Designing a minibinder against a DUF2489 protein

The target is a DUF2489 domain-containing protein from Gammaproteobacteria.

Target sequence: MEKMSHAEYIEQLQHEAGRVAVATVAGNLDILEACWVLGPLLAQAELAPGDPDAHAIGQVCSELDGLPVGEARALWSSQALERLAPELESLKRWALQLAMPAIQSVAARFGV

Starting binder sequence: VDDEEFEFFFRMGRRQALRIFRRLIERGDLSPPGRRIVEEVLRRYRRRYGDDPEIEELLRLLAR

Modelled complex:
Amino acid sequence: MEKMSHAEYIEQLQHEAGRVAVATVAGNLDILEACWVLGPLLAQAELAPGDPDAHAIGQVCSELDGLPVGEARALWSSQALERLAPELESLKRWALQLAMPAIQSVAARFGV
Amino acid sequence: VDDEEFEFFFRMGRRQALRIFRRLIERGDLSPPGRRIVEEVLRRYRRRYGDDPEIEELLRLLAR
Repeated sequence: MEKMSHAEYIEQLQHEAGRVAVATVAGNLDILEACWVLGPLLAQAELAPGDPDAHAIGQVCSELDGLPVGEARALWSSQALERLAPELESLKRWALQLAMPAIQSVAARFGV
Repeated sequence: VDDEEFEFFFRMGRRQALRIFRRLIERGDLSPPGRRIVEEVLRRYRRRYGDDPEIEELLRLLAR
């Protein structure tokens, strides 16, 4: 049984980033959750230094630490989610401006 | 807490998960199911990673 090579592992990370990006562009994944997932994937995907897509998505991802994004929302009470909703909506609008072009680019670069 | 929920927090990474758990506990923002999830994840972290003062502190805070 052979272990996955480093190159195969990097290709897997890139393919997964492409899949997440495609789903986001299609409207099937919330943009905040997308940035939360894509940030770490792109950071590990051995992209060129200063990659603008990784940078933009990473900026959004860095603002999501500690917020109810994705499956982590289950931890927050409904009252807490309601209290946070205006902040989350504001972040979503910002993410659409800052990161959506990068997500579209990731989909083109690594999507099937 | 089922295996899928645990795997989500496991992929998140211990340090990030602990930061989220601390904020939720300190602010009183945990749902009743969320408290159960956090407690179970912390117990699994303790078994897997051994002694960690932050894990023990968070478990203590949840017990209040």

All structures and outcomes here are computed, and none is measured in an assay.

The first candidate carries the binder mutations R19D and L30H, and is predicted to weaken binding greatly. No reliable pose emerges. In the parent, here the starting design, R19 forms a salt bridge with target D65 and L30 rests against target L75. Aspartate may repel D65, and histidine is a more polar partner for a leucine.

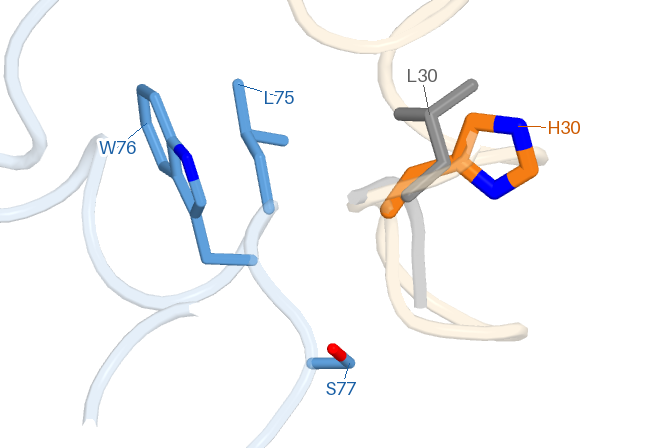
Binder L30H beside target L75, W76 and S77, with the old side chain gray, the new one orange and target residues blue. These views use one predicted model apiece and draw its polar contacts as dashes; some don't hold up in repeat predictions, and the text doesn't count them.

L24I with S31I is predicted to weaken binding sharply, and the complex cannot be placed with confidence. The parent's L24 lies against target L75 and W76, while S31, in a loop, hydrogen bonds to the backbone of target A74 and L75. Isoleucine has no side-chain group for such bonds, which may be part of the cost.

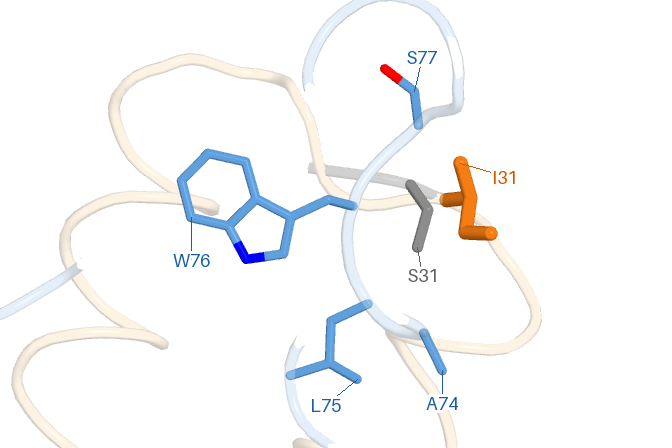
Binder S31I with target A74, L75, W76 and S77.

Combining R19Y, F21W and S31Y gives much weaker predicted binding, with no dependable pose. Position 19 gives up the charge that paired with target D65. Larger rings replace F21 and S31, which both meet target L75, so crowding is plausible.

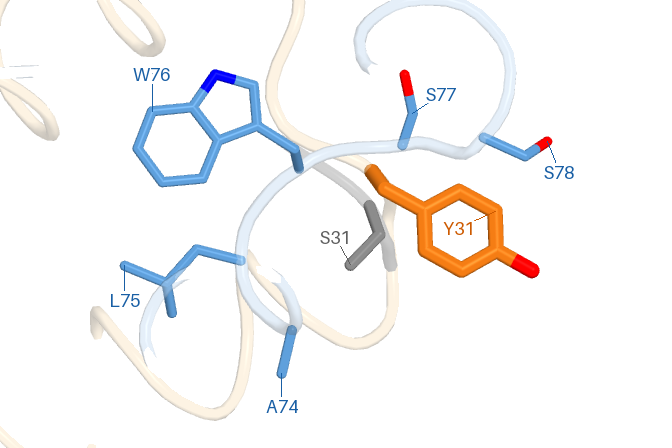
Binder S31Y, overlaid on the parent's pose, with target A74 through S78.

R19N with G34Y is predicted to weaken binding. N19 hardly reaches target D65, and binder Q16 loses its hydrogen bond to that residue. In the third helix, Y34 rests on target A74 and L75, which glycine only grazed, but binder S31 loses its side-chain hydrogen bonds to their backbone. The ring may gain contact at the loop's expense.

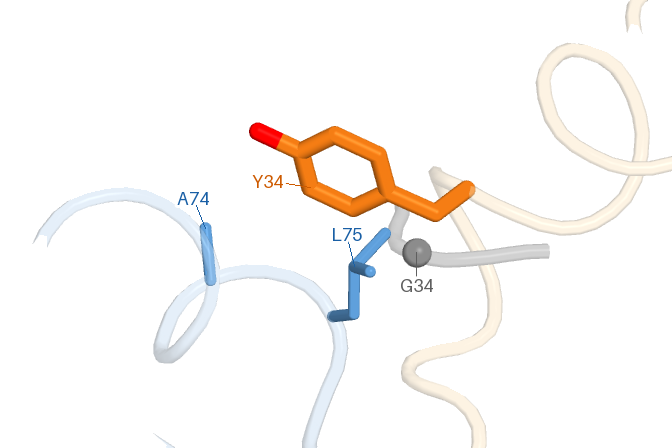
Binder G34Y with target A74 and L75.

For L24F with L30R, the prediction is a large weakening of binding and an unresolved pose. Both leucines touch target L75 in the parent, and L24 also meets W76. Either a bulkier ring or a new charge could disturb this hydrophobic patch.

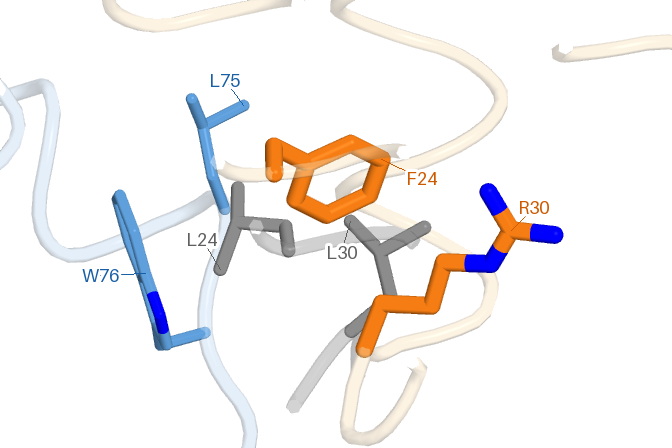
Binder L24F and L30R with target L75 and W76.

Q16H with R19N leaves predicted binding about the same. Q16 lay against target W36 and hydrogen bonded to D65, whereas H16 only brushes D65, and N19 makes no lasting contact. The links to D65 thus seem dispensable in this parent, which points toward G34Y as the trouble in the earlier R19N candidate.

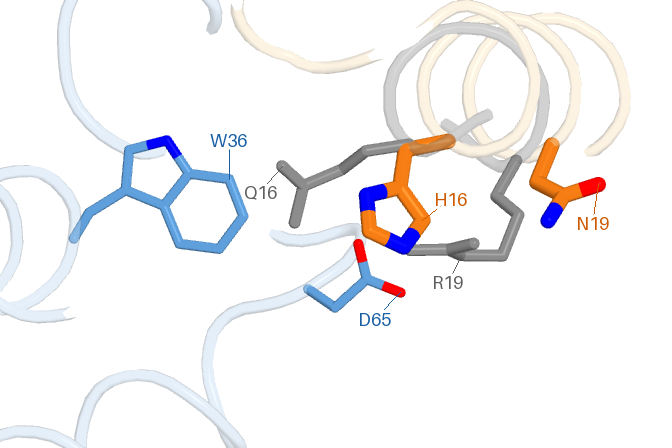
Binder Q16H and R19N with target W36 and D65.

The pair Q16Y and G34V is predicted to weaken binding severely, and yields no trustworthy pose. Tyrosine replaces the glutamine by target W36 and D65, and valine adds bulk next to target A74 and L75. Both replacements for G34 accompany losses, suggesting that space there is tight.

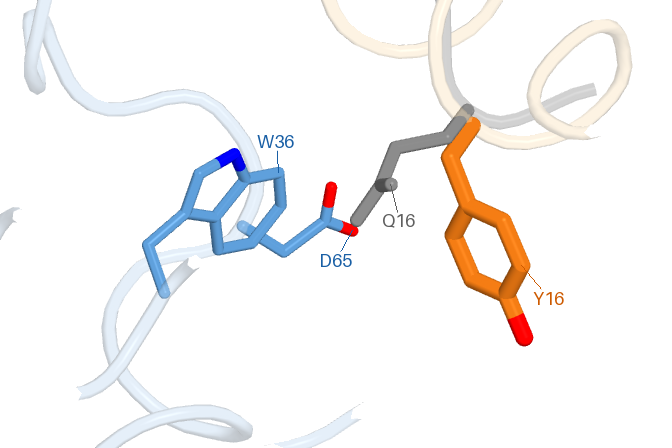
Binder Q16Y, overlaid on the parent's pose, with target W36 and D65.

With M12Y and L24Y, binding is predicted to weaken greatly, and the binder's placement is uncertain. The parent's M12, in the first helix, only skims target W36, while L24 already contacts target L75 and W76. There may be no room for a tyrosine at 24, though its effect is not isolated.

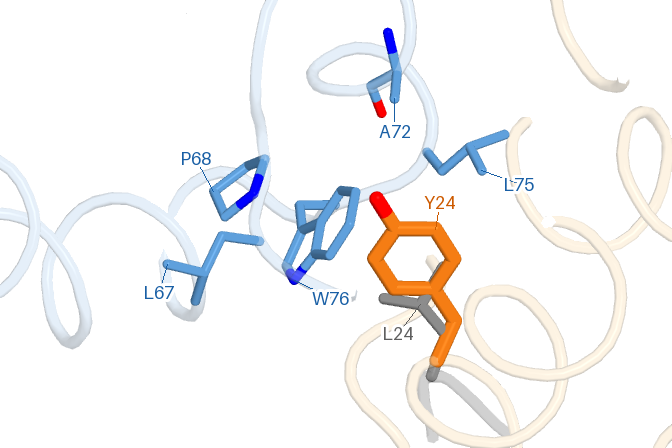
Binder L24Y, overlaid on the parent's pose, with target L67, P68, A72, L75 and W76.

Q16L with D29L is predicted to weaken binding substantially. No convincing pose results. In the parent's loop, D29 touches target A80, forms a salt bridge with R83 and shares a backbone hydrogen bond with S77. Leucine can supply neither that salt bridge nor the hydrogen bond from Q16 to target D65.

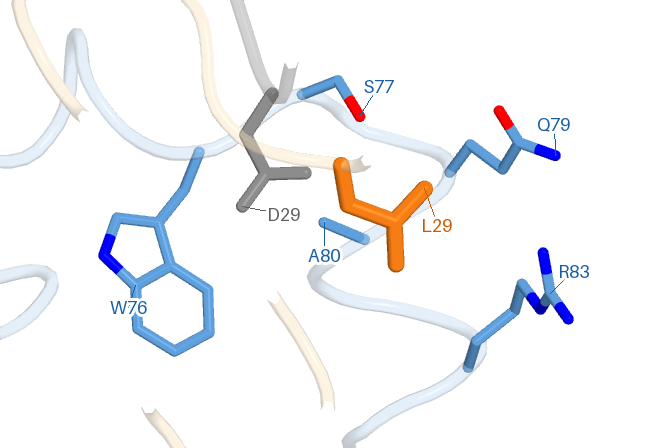
Binder D29L with target W76, S77, Q79, A80 and R83.

Pairing I20L with L24K gives far weaker predicted binding and no settled pose. I20 sits against target G66, and leucine changes its shape while keeping it hydrophobic. Lysine is the more drastic change, since a charge beside target L75 and W76 would probably be costly to bury.

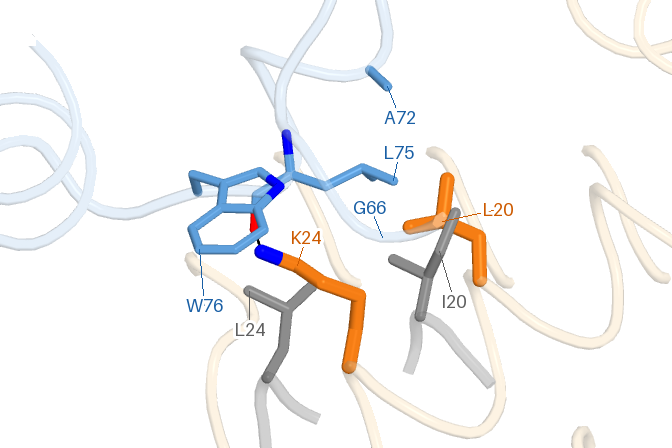
Binder I20L and L24K with target G66, A72, L75 and W76.

R19H with D29L is predicted to weaken binding greatly, again without a reliable pose. The mutations remove the charges that paired with target D65 and R83. Since an earlier candidate tolerates losing R19, suspicion falls more on D29L.

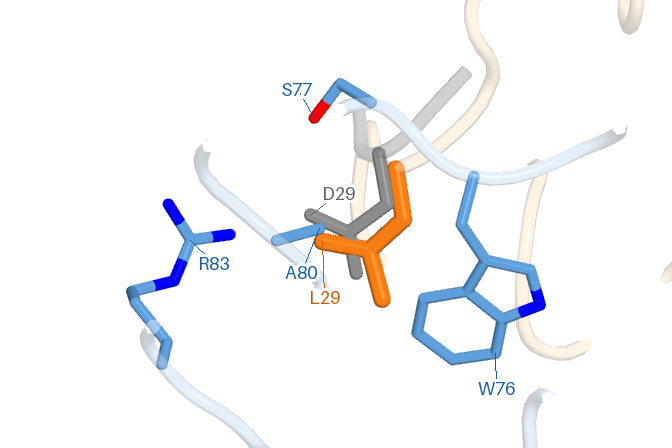
Binder D29L with target W76, S77, A80 and R83.

Together, I20L, L24G and S31N are predicted to strengthen binding greatly, and this candidate becomes the parent. Where I20 met only target G66, L20 reaches W36, G66, L67 and W76. G24 gives up the leucine's packing and just grazes target W76. N31 keeps the backbone-to-backbone bond with target L75, hydrogen bonds to the backbone of A74 and W76, and lies against L75, W76 and S77.

Elsewhere, binder F8 gains contact with target G70, F9 with target A72, and R11 with target E16 through a salt bridge, while Q16 loses its bond to target D65. Removing the side chain at 24 may let positions 20 and 31 settle around W76, but no single mutation can be credited.

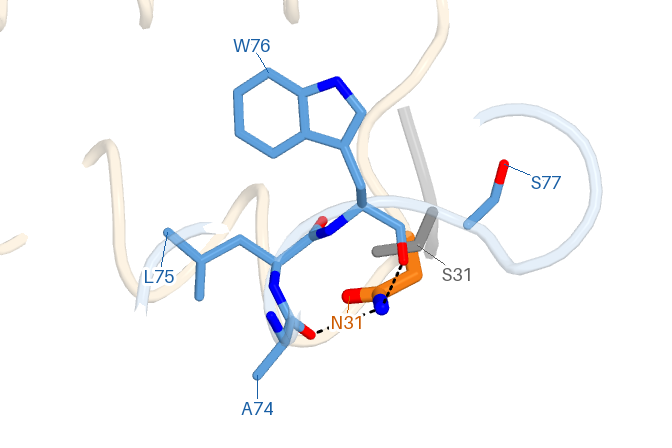
Binder S31N with target A74, L75, W76 and S77.

R27G with D29A is predicted to weaken binding. Glycine removes a positive charge near target R83, which might seem helpful. However, A29 loses the salt bridge with R83 and the contact with target A80, while keeping the backbone-to-backbone bond with S77. The first helix also sheds its newly gained contacts. A new salt bridge from binder R23 to target E87 apparently cannot compensate.

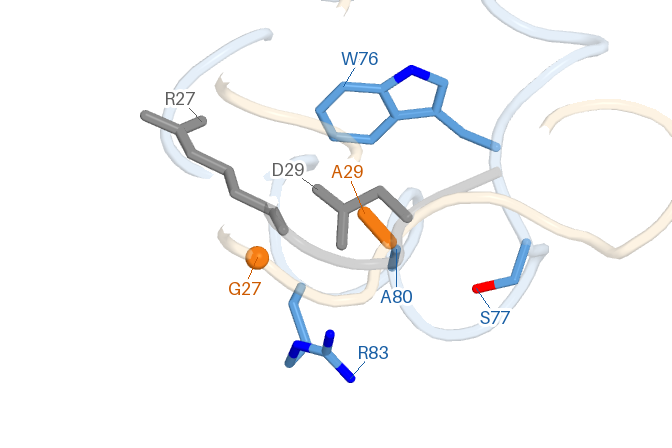
Binder D29A and R27G with target W76, S77, A80 and R83.

Predicted binding weakens with F8P, Q16R and N31P. Of target G70, E71 and A72, which F8 touched, P8 keeps only E71. R16 adds contact with target P40 and a hydrogen bond to the W36 backbone. P31 still touches target W76 and S77 but loses the asparagine's hydrogen bonds. Proline has neither a backbone NH nor a polar side chain, making it a likely cause.

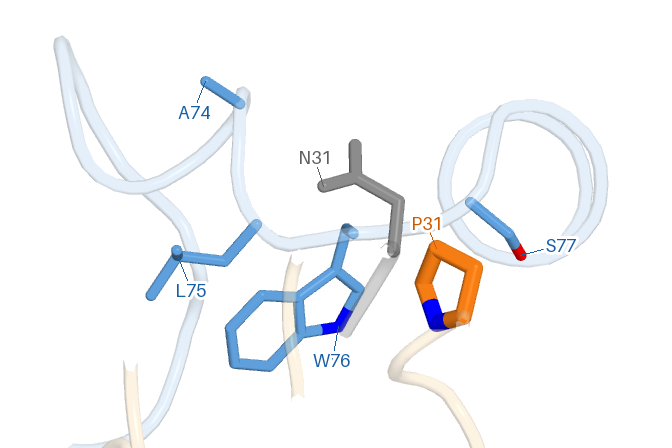
Binder N31P with target A74, L75, W76 and S77.

E7A with Q16R is predicted to strengthen binding, and both mutations pass into the new parent. Position 7 has no stable target contact before or after. Q16 simply lay against target W36, while the longer R16 also bonds to its backbone and reaches P40. This plausibly outweighs the first helix's lost contacts with target G70, A72 and E16, although E7A could contribute indirectly.

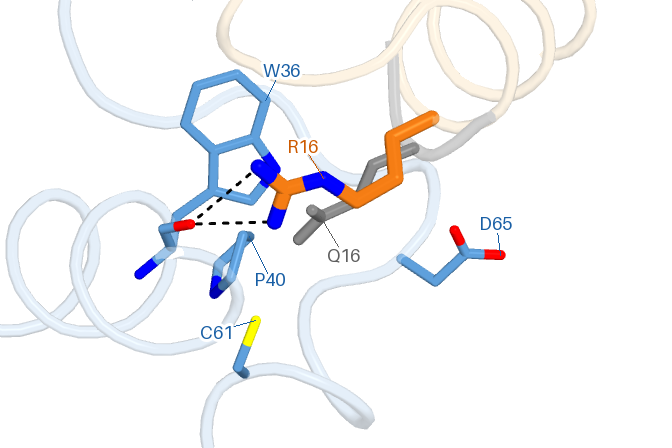
Binder Q16R with target W36, P40, C61 and D65.

F8P with G50P is predicted to strengthen binding further, so both are carried forward. F8 touches target W36 in this parent, whereas P8 rests on target E71, which also gains a salt bridge from binder R11. Binder F9 and L20 pick up target A72, and L20 leaves L67. The first helix may be better seated. Loop position 50 stays off the interface, so contacts cannot explain any effect there. With F8P and Q16R both now in the parent, N31P looks the likelier cause of their earlier loss.

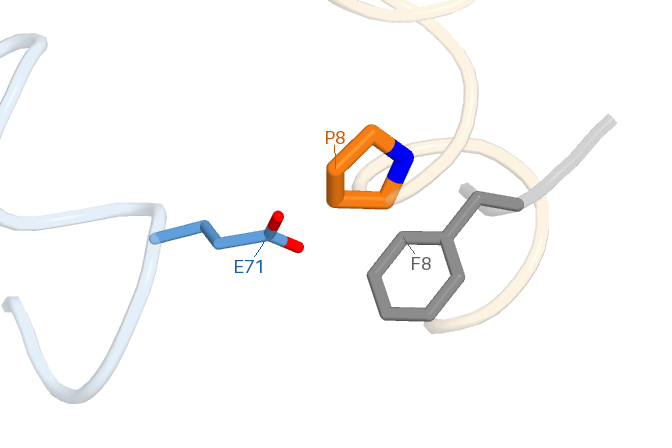
Binder F8P with target E71, the old binder overlaid on the new pose.

L20M with R27A is predicted to weaken binding. M20 keeps the leucine's contacts with target G66, A72 and W76 and adds P68, while A27 removes the like charge near target R83. The contacts do not explain the loss. Methionine's flexibility may be a cost, or R27 may have an unseen role.

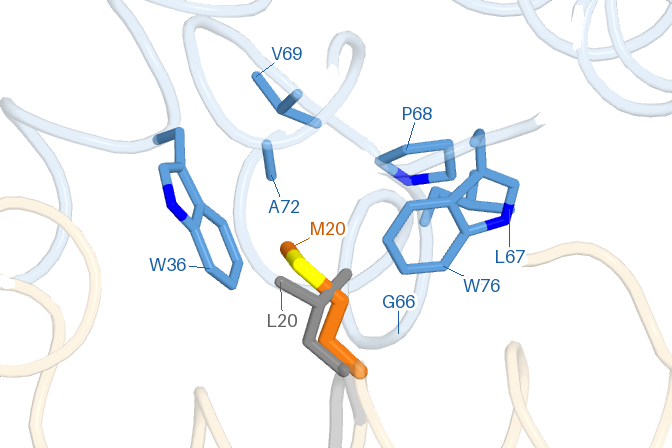
Binder L20M with target W36, G66 through V69, A72 and W76.

R11N, R19I and G24L together are predicted to weaken binding greatly. N11 and I19 lose the salt bridges with target E71 and D65, while L24 regains contact with target L75 and W76. Binder R16 now pairs with D65, giving up target P40 and its bond to the W36 backbone, and binder M12 leaves W36. The restored leucine may shift the helix, or the missing arginines may be responsible.

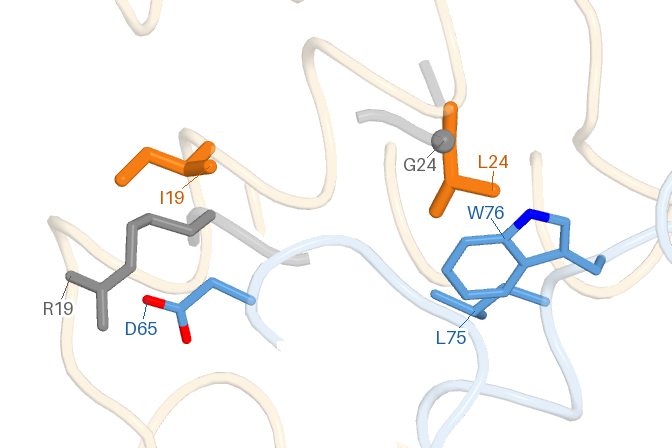
Binder G24L and R19I with target D65, L75 and W76.

The best design overall carries E7A, F8P, Q16R, I20L, L24G, S31N and G50P. It has a confidently modelled interface and is predicted to bind far more strongly than the starting design.

Final binder sequence: VDDEEFAPFFRMGRRRALRLFRRGIERGDLNPPGRRIVEEVLRRYRRRYPDDPEIEELLRLLAR

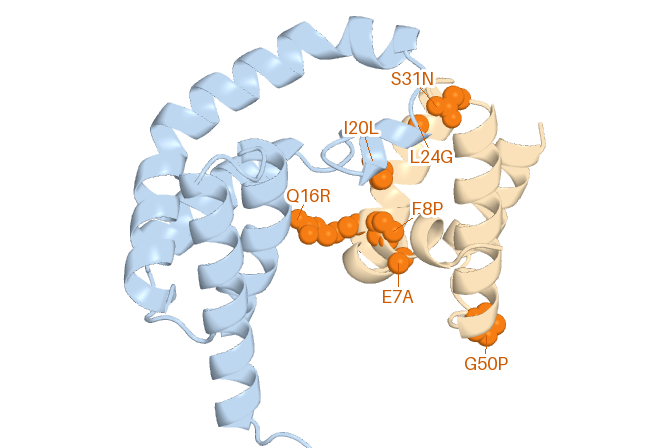
The final complex, with the target pale blue, the binder pale orange and side chains that differ from the start as orange spheres.

The predictions favor a binder that surrounds target L75 and W76 with hydrophobic side chains while hydrogen bonding to the neighboring backbone. Binder F9, L30 and I37 cover L75, and leucine at 20 spans target G66, A72 and W76. Position 31 favors a small polar residue, with asparagine in the best design, and position 29 favors an aspartate facing target R83. Glycine is favored at 24, in the company of L20 and N31, and at 34.

Around this core, the predictions favor arginine at binder 16, reaching target W36 and P40, and proline at 8 beside target E71. Arginines at 11 and 19 pair with target E71 and D65, though the D65 bridge seems dispensable in the starting design.

The predictions argue against bulk at 24 or 34, a charged or polar replacement for L30, a nonpolar residue at 29, and isoleucine, tyrosine or proline at 31. Every mutation is tested alongside others, so these preferences are inferences from combinations.